# Mutating a minibinder against an Aquisalimonas response regulator

The target is a response regulator receiver domain-containing protein from Aquisalimonas.

Target sequence: MASDRIEPVSIVVVDDAKFTLEMLRRVLETTGYTDIRIARSAAEALAMLGERQADILLADWLMPEMDGLGLTREVRAQDAGSGHRTSIILLSGKEEAGALTEAYASGVDHFVTKSPDSEALLEAVRVAVDRIGGSPK

Starting binder: SKEQAEFLREVKKAAKKEFDESERFYVILFLRVFIKFGSKEVSKFVVEVVRENDNLKKIFKNNPKLLKLLKKKDKKEYKKIKKELEEWKKKNQ

This is the structural model for those sequences.
């Protein structure tokens, strides 16, 4: 089932900072992903997901208005209605590390701390792709 | 390629100001990916951009894993950037 997938993995990336979104899109493109949508707010991401589901949501934790946990809860509500499960990766600074229990309770699949020496982000994406049997191309 | 050169130009422009902590994370991640998966021509572009930009020199100074990646990819360009960083440190002490 998952091993028979042909469609490229669909990724939505969410961050309120334009520079961050452009850098992360380029990182993902360089590692081989071709279906990447970027959103500058949780509201924009929800609208995109409502129009076309994604396999992976990469969301920054701290965002104005609705943060990454709020976005996670809304995506889980949308998923429940459709039978689709978006793989959710939440990106955080060190200050948010104390809220890991709440993050996982909200339905986050992977939590990634922003550490300069870490490849955890790309590893979390690779793990999510492997679970769905997808291909970056 | 043309797209890689254009994006390196955007990184160079952004590096004229000091990166905040989140921006540094993404710049470091980007540089790792570009060095690891790029051609040796990418290594030359990286050295050129670093030579022109103190904020990127700070990135390489404070992240020895980037230097190790470059050394593995292109020892010639690694030696250039290593010398550049040593001279930069003396000038800014």
């Amino acid at each position: 089932m998952a091993s028979d997938r042909i469609e490229p993995v669909s990724i939505v990336v969410v961050d309120d900072a334009k520079f961050t979104l452009e850098m992360l899109r380029r990182v993902l493109e360089t590692t081989g992903y071709t279906d990447i949508r970027i959103a500058r707010s949780a509201a924009e991401a929800l609208a995109m997901l409502g129009e076309r589901q994604a396999d992976i949501l990469l969301a920054d934790w701290l965002m104005p208005e609705m943060d990454g946990l709020g976005l996670t809860r809304e995506v889980r509500a949308q998923d429940a209605g459709s039978g689709h499960r978006t793989s959710i990766i939440l990106l955080s600074g060190k200050e948010e590390a104390g809220a890991l229990t709440e993050a996982y309770a909200s339905g986050v699949d992977h939590f990634v701390t922003k550490s300069p020496d870490s490849e955890a982000l790309l590893e979390a994406v690779r793990v999510a792709v492997d679970r769905i049997g997808g291909s970056p191309k | 390629s043309k797209e890689q050169a254009e994006f390196l130009r955007e990184v160079k422009k952004a590096a004229k100001k000091e990166f905040d902590e989140s921006e540094r994370f993404y710049v470091i991640l980007f540089l790792r990916v570009f060095i690891k998966f790029g051609s040796k021509e990418v290594s030359k572009f990286v050295v050129e951009v670093v030579r022109e930009n103190d904020n990127l020199k700070k990135i390489f100074k404070n992240n020895p894993k980037l230097l190790k990646l470059l050394k593995k990819k292109d020892k010639k360009e690694y030696k250039k950037i290593k010398k550049e960083l040593e001279e930069w440190k003396k000038k800014n002490q």

All structures and binding outcomes here came from computation, and none was measured in an experiment.

## Around target F19 and the D117 loop

The first variant made E23Y in the binder's second helix, where the glutamate rested against target F19. Predicted affinity was lower than for the starting design. The tyrosine found no lasting contact, although binder F34 reached target R26. A large ring probably fitted this spot poorly.

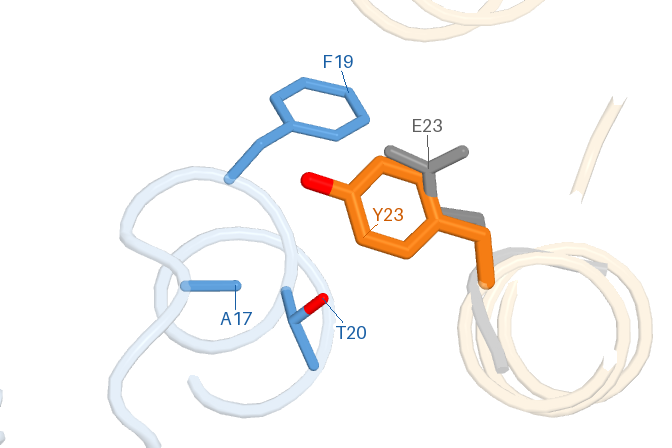
Binder mutation E23Y near target A17, F19 and T20, with the old side chain in gray, the new one in orange and target residues in blue. Each close-up shows one of several predicted models, with close polar atoms joined by dashes; the text counts only contacts that most of the models share.

A14E changed a first-helix alanine that also lay against target F19. It scored about level with the start and was set aside. The glutamate kept that contact while binder E23 lost its own, suggesting there was room for a longer side chain but little to gain from this one.

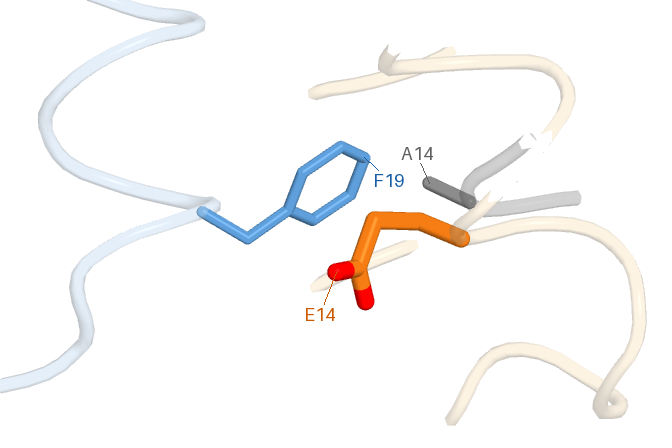
Binder mutation A14E beside target F19.

R32E reversed the charge of a second-helix arginine that formed a salt bridge with target D117 and hydrogen-bonded to its backbone. Predicted affinity was essentially unchanged, so the arginine stayed. The glutamate hydrogen-bonded to target S118 instead, and binder L29 also reached that serine. The salt bridge was apparently replaceable.

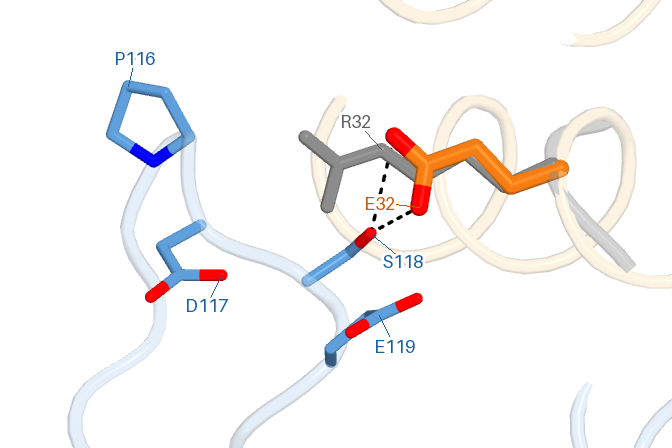
Binder mutation R32E with target P116, D117, S118 and E119.

The next variant combined A14W, F19R and F25Q. Binder A14 and the binder's own F19, a loop residue, both touched target F19, while binder F25 lay on target K114 and S115. The set was expected to hurt badly, and no reliable bound arrangement emerged. Trading two aromatic rings for polar groups may have removed needed nonpolar surface, but the tryptophan could also have contributed.

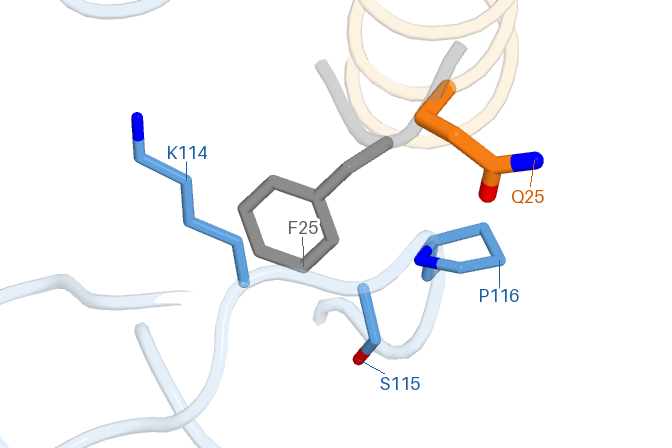
Binder mutation F25Q with target K114, S115 and P116.

F7Y added a hydroxyl to a first-helix ring that sat against target E22, M23 and R26. By the model, it was about as likely to bind as the start, and it was not kept. The tyrosine stayed on target R26 and hydrogen-bonded to E29 but left E22 and M23, so the gain and losses may have cancelled.

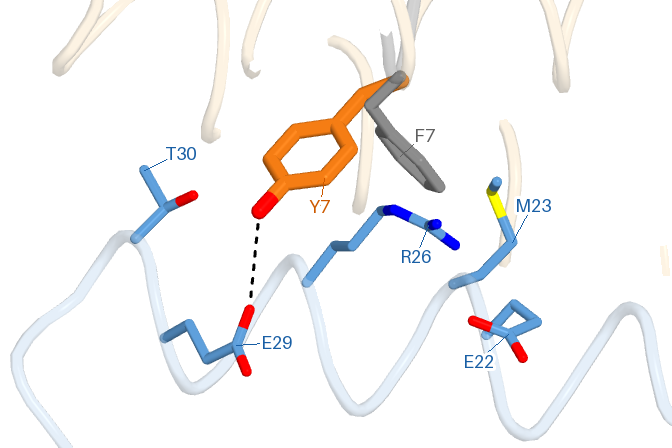
Binder mutation F7Y with target E22, M23, R26, E29 and T30.

E23W put a tryptophan in place of the glutamate next to target F19. It scored below the starting design. The new ring touched target F19 and M23, but binder V27 lost target F19, and binder V33 and F37 both lost target T31. The bulk seemed to disturb packing farther along the helix.

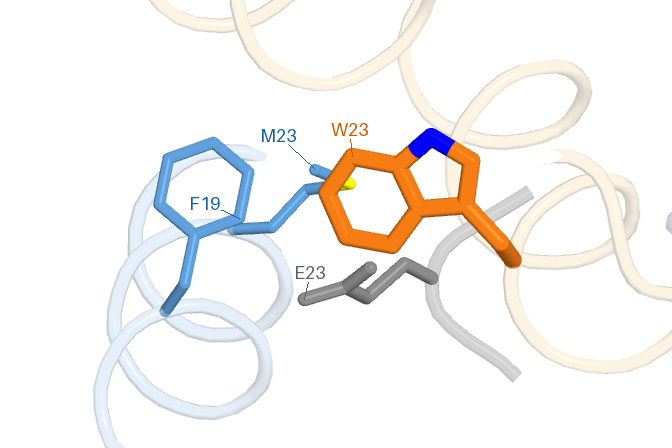
Binder mutation E23W with target F19 and M23.

R32H shortened the side chain that paired with target D117. Predicted affinity barely moved, and the mutation was dropped. The histidine lay against target E119 and hydrogen-bonded to it. As with R32E, this polar stretch of the target seemed to offer alternative partners.

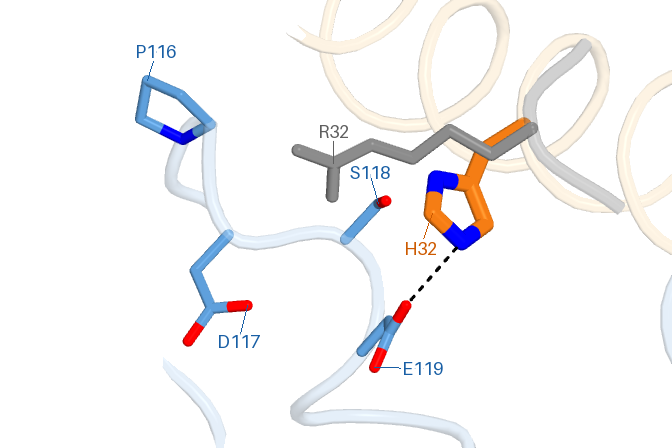
Binder mutation R32H with target P116, D117, S118 and E119.

E23G removed the side chain touching target F19 altogether. It was expected neither to help nor to hurt, and the start remained the best design so far. The glycine made no stable contact, and binder Y26 picked up target L91. Since glycine was tolerated and both aromatics were not, avoiding bulk probably mattered more here than the glutamate's contact.

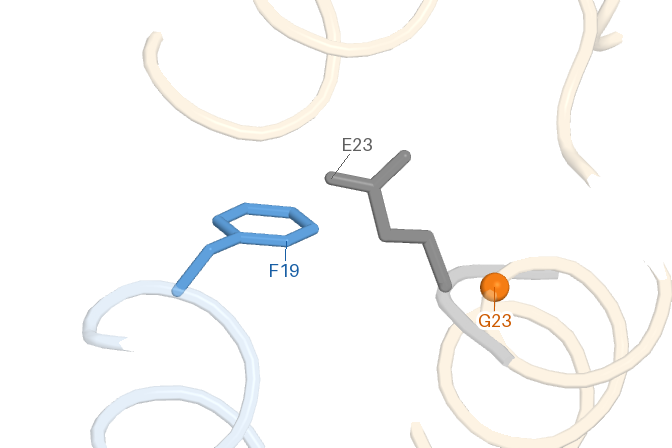
Binder mutation E23G beside target F19.

## The second helix and its neighbors

F7H, Y26F and K65E were tried together. Binder F7 touched target E22, M23 and R26, binder Y26 sat among target T20, M23, L24 and K114, and binder K65, in the fifth helix, lay against target D117. This variant was less likely to bind, by the model. Binder H7 held only target R26, now with a hydrogen bond, F26 exchanged target M23 for L91, and E65 merely grazed target P116. Reduced cover on target M23 or repulsion from D117 could explain the drop, but neither was tested alone.

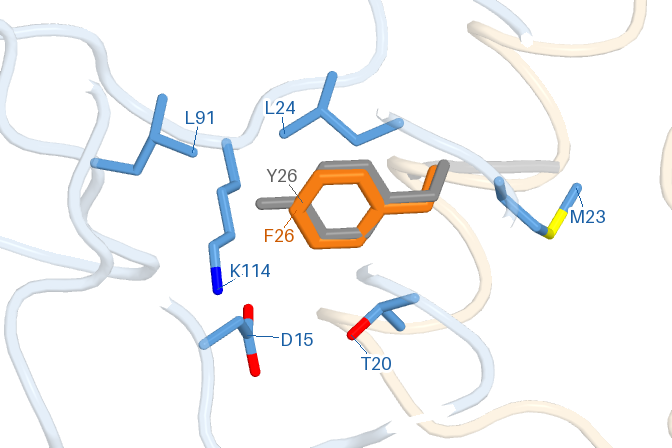
Binder mutation Y26F with target D15, T20, M23, L24, L91 and K114.

I28W enlarged a second-helix residue that rested on target P116. Predicted affinity was much lower, and the model could not place the binder with confidence. Isoleucine offers a compact nonpolar surface for a proline ring, and there was probably no room for tryptophan.

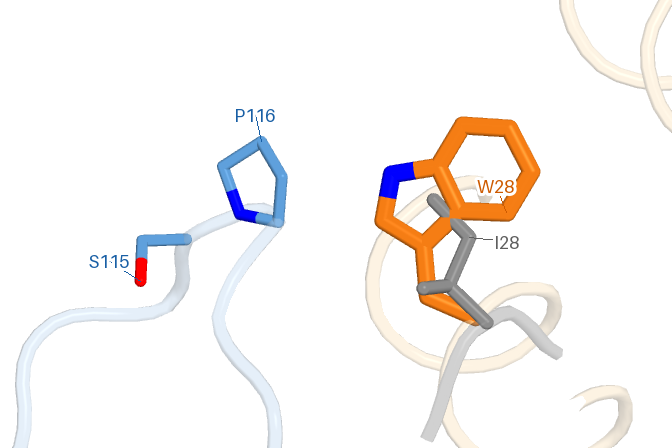
Binder mutation I28W with target S115 and P116.

Another variant joined F7Q, Y26W and V27W. Binder F7, Y26 and V27 all touched target M23, with the tyrosine also reaching T20, L24 and K114 and the valine reaching target F19. It scored far below the start and gave no trustworthy complex. Adjacent tryptophans may have overfilled the center of the interface, though losing binder F7 could also have mattered.

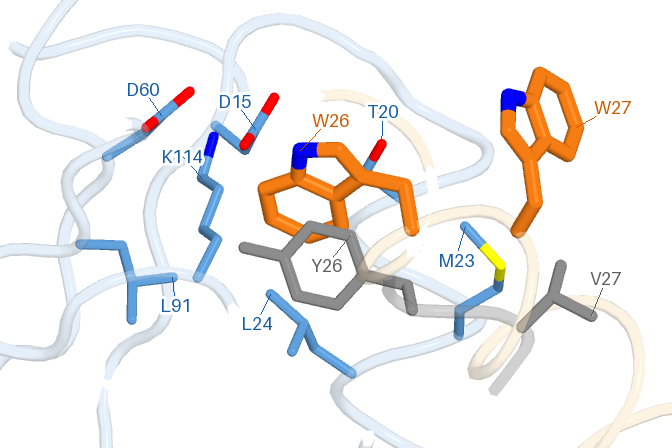
Binder mutations Y26W and V27W with target D15, T20, M23, L24, D60, L91 and K114.

V33F changed a second-helix valine nestled against target V27, T30 and T31. The model made this variant much less likely to bind. The ring kept target V27 but traded the threonines for L122. Meanwhile binder L29 lost target L122, and binder F37 lost T31. The phenylalanine appeared to displace its neighbors from a site sized for valine.

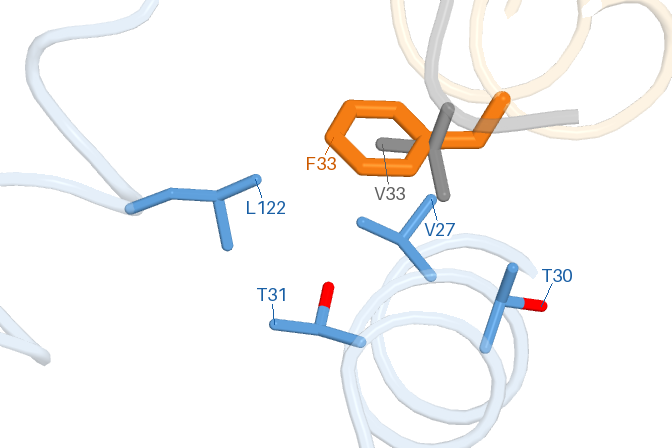
Binder mutation V33F with target V27, T30, T31 and L122.

## The rim near target F19 and K114

A14R replaced the alanine on target F19 with a long, positive side chain. Predicted affinity was higher, and this became the best design so far. The arginine still touched target F19, while binder F25, L29 and R32 all gained contact with target S118. Its long stem may suit the aromatic ring, and its charge may suit a target rich in acidic residues, which would fit the lack of gain from A14E. No salt bridge from the arginine appeared, however.

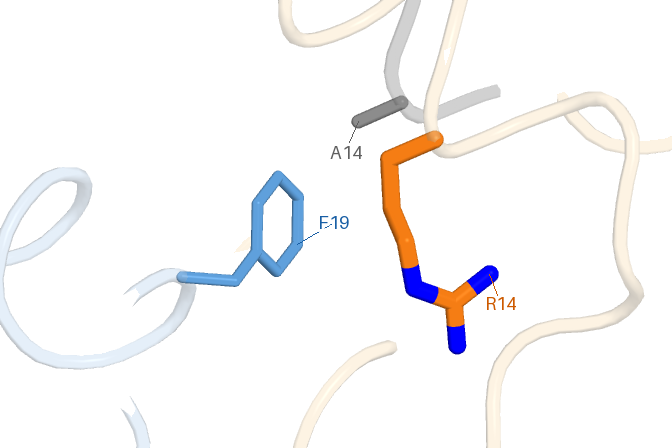
Binder mutation A14R beside target F19.

E23D, F25W and R32L were added to the A14R design. There, binder E23 only brushed target F19 and T20, binder F25 lay on target K114, S115, S118 and L121, and binder R32 bridged to target D117 and E119 and hydrogen-bonded to S118. The combination was expected to hurt and was discarded. The tryptophan added target V112 and a hydrogen bond to the S115 backbone, but D23 and L32 hardly reached the target, and binder F19 and V27 came off target F19. Leucine could not form the polar bonds that glutamate and histidine had made at position 32, one possible cause among several.

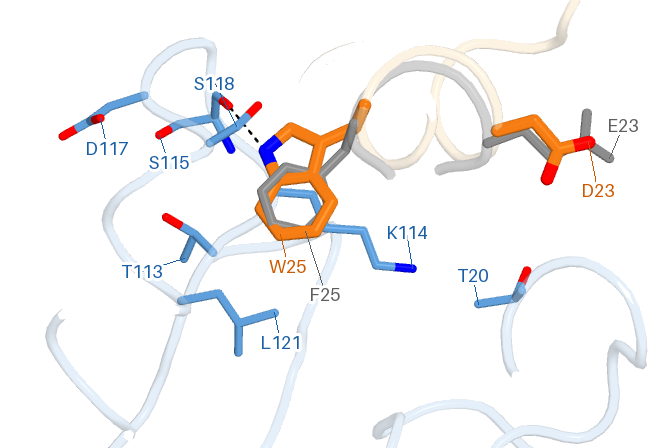
Binder mutations F25W and E23D with target T20, T113, K114, S115, D117, S118 and L121.

## Behind the interface and across its face

V42N and V49M, in the binder's third helix, came with F60L in the fourth. None of the original residues had a lasting target contact. The variant scored above the A14R design and replaced it as the best design so far. The new residues also stayed off the target. Binder E23 settled against target T20 and binder K65 hydrogen-bonded to the target D117 backbone, while the S118 contacts gained earlier fell away. A change in how the binder's helices packed is plausible, but the contacts did not explain the gain or single out a mutation.

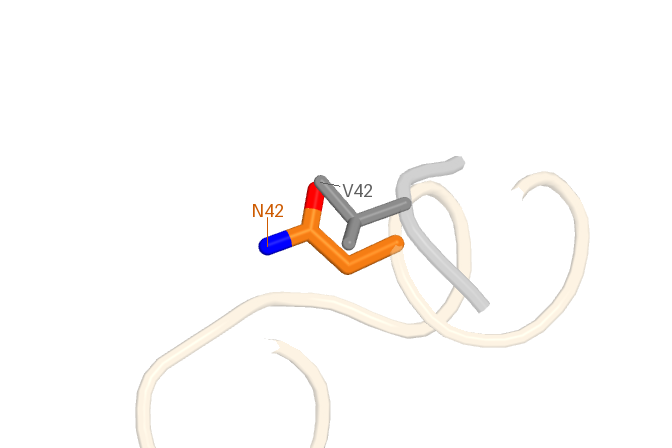
Binder mutation V42N, with no target residue near enough to be drawn.

L31F, N53H and W88F changed the second helix, a loop and the sixth helix, again at positions without stable target contacts. Predicted affinity fell far below that of the best design so far. Binder H53 now touched target F19, and binder F45 met target E22 and M23, while binder F7 and R14 lost their hold on that target helix. The interface seemed to have rearranged, perhaps through altered packing within the binder.

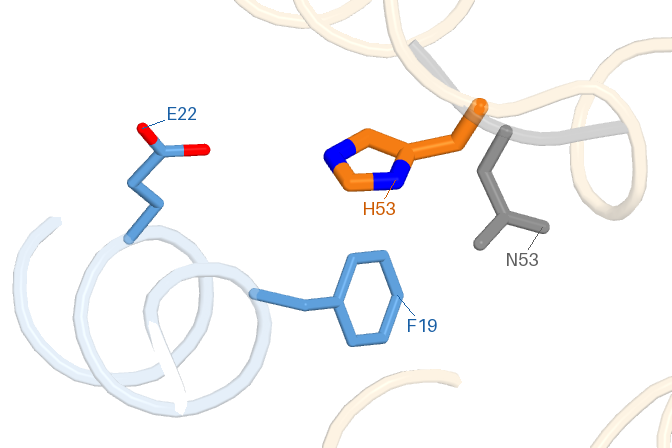
Binder mutation N53H near target F19 and E22, with the old binder superimposed on the new pose.

K44E reversed a third-helix charge that did not engage the target. It scored about the same as the best design so far and was not carried forward. The glutamate did not reach the target either, which probably explains the indifference.

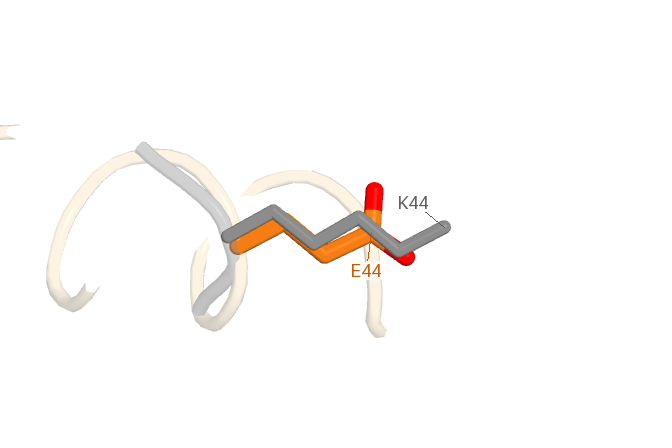
Binder mutation K44E, with no target residue within drawing distance.

E10I, R14D and F34A came next. Binder E10 had no regular partner, binder R14 rested on target F19, and binder F34 just brushed target T30. Together they were expected to hurt greatly. The isoleucine reached target F19, but D14 and A34 made no lasting contact, and binder F7 lost target R26 while binder F25 lost L121. Giving up the helpful arginine probably contributed, although the other mutations could not be excluded.

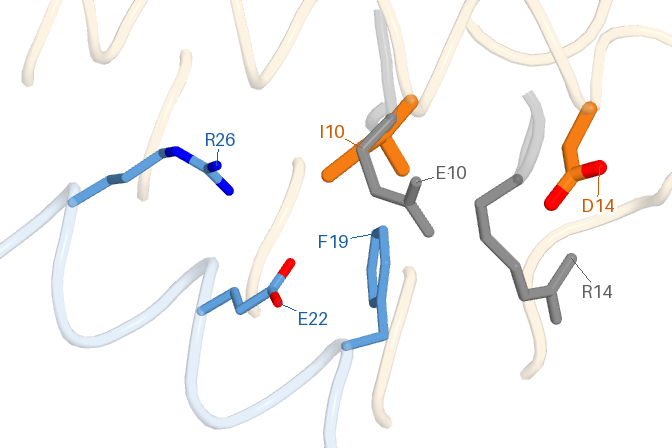
Binder mutations E10I and R14D with target F19, E22 and R26.

F7K, S22Y and Y26V altered three contact residues. Binder F7 lay on target M23 and R26, binder S22 hydrogen-bonded to target K114, and binder Y26 touched target T20, M23, L24 and K114. By the model, this variant was far less likely to bind. The binder shifted on the target. Its new Y22 hydrogen-bonded to target D15 and reached D60 and L91, but K7 lost contact, V26 no longer reached target K114, and binder R14 and F19 left target F19. The new tyrosine's contacts apparently could not make up for those lost.

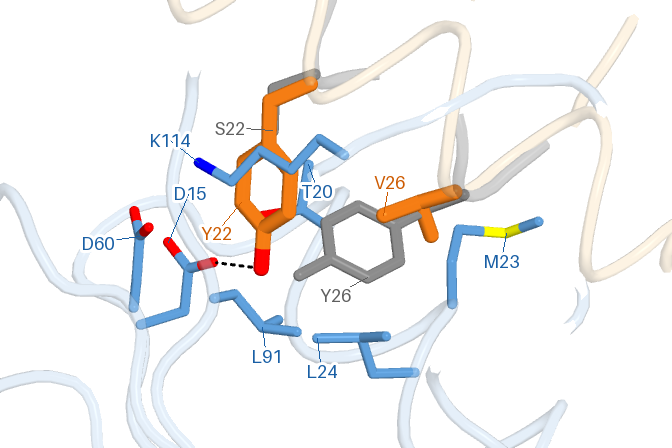
Binder mutations Y26V and S22Y with target D15, T20, M23, L24, D60, L91 and K114.

## What the target wants from a binder

The best design overall carried A14R, V42N, V49M and F60L. Its predicted affinity was much higher than that of the start, and its interface was modelled with confidence.

Final binder: SKEQAEFLREVKKRAKKEFDESERFYVILFLRVFIKFGSKENSKFVVEMVRENDNLKKILKNNPKLLKLLKKKDKKEYKKIKKELEEWKKKNQ

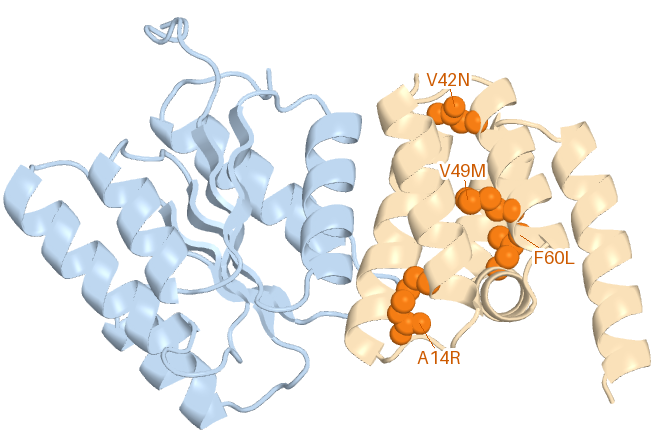
The whole final complex, with the target in pale blue, the binder in pale orange and side chains that differ from the start as orange spheres.

The predictions favored a closely fitted, largely nonpolar second helix. Binder Y26, V27 and F30 covered target M23 and its neighbors, and binder L29 met target V27, L121 and L122. Binder F25 lay along target K114 and S115, with S22 hydrogen-bonding to K114. Compact side chains suited binder I28, on target P116, and binder V33, on target V27 and T30. A large aromatic at either position was very costly in the model.

Around target F19, the predictions favored arginine at binder position 14 and no bulky ring at 23. Binder position 7 accepted phenylalanine or tyrosine against target R26, and position 32 accepted several polar residues facing target D117, S118 and E119. Every variant that changed binder F19, F25 or Y26 scored lower, so keeping these aromatics is the cautious choice, although none was mutated alone.

Positions off the interface also mattered, raising predicted affinity in one combination and sharply lowering it in another. Above all, the predictions argued against adding bulk where it cost the existing packing, even when the larger side chain made new contacts of its own.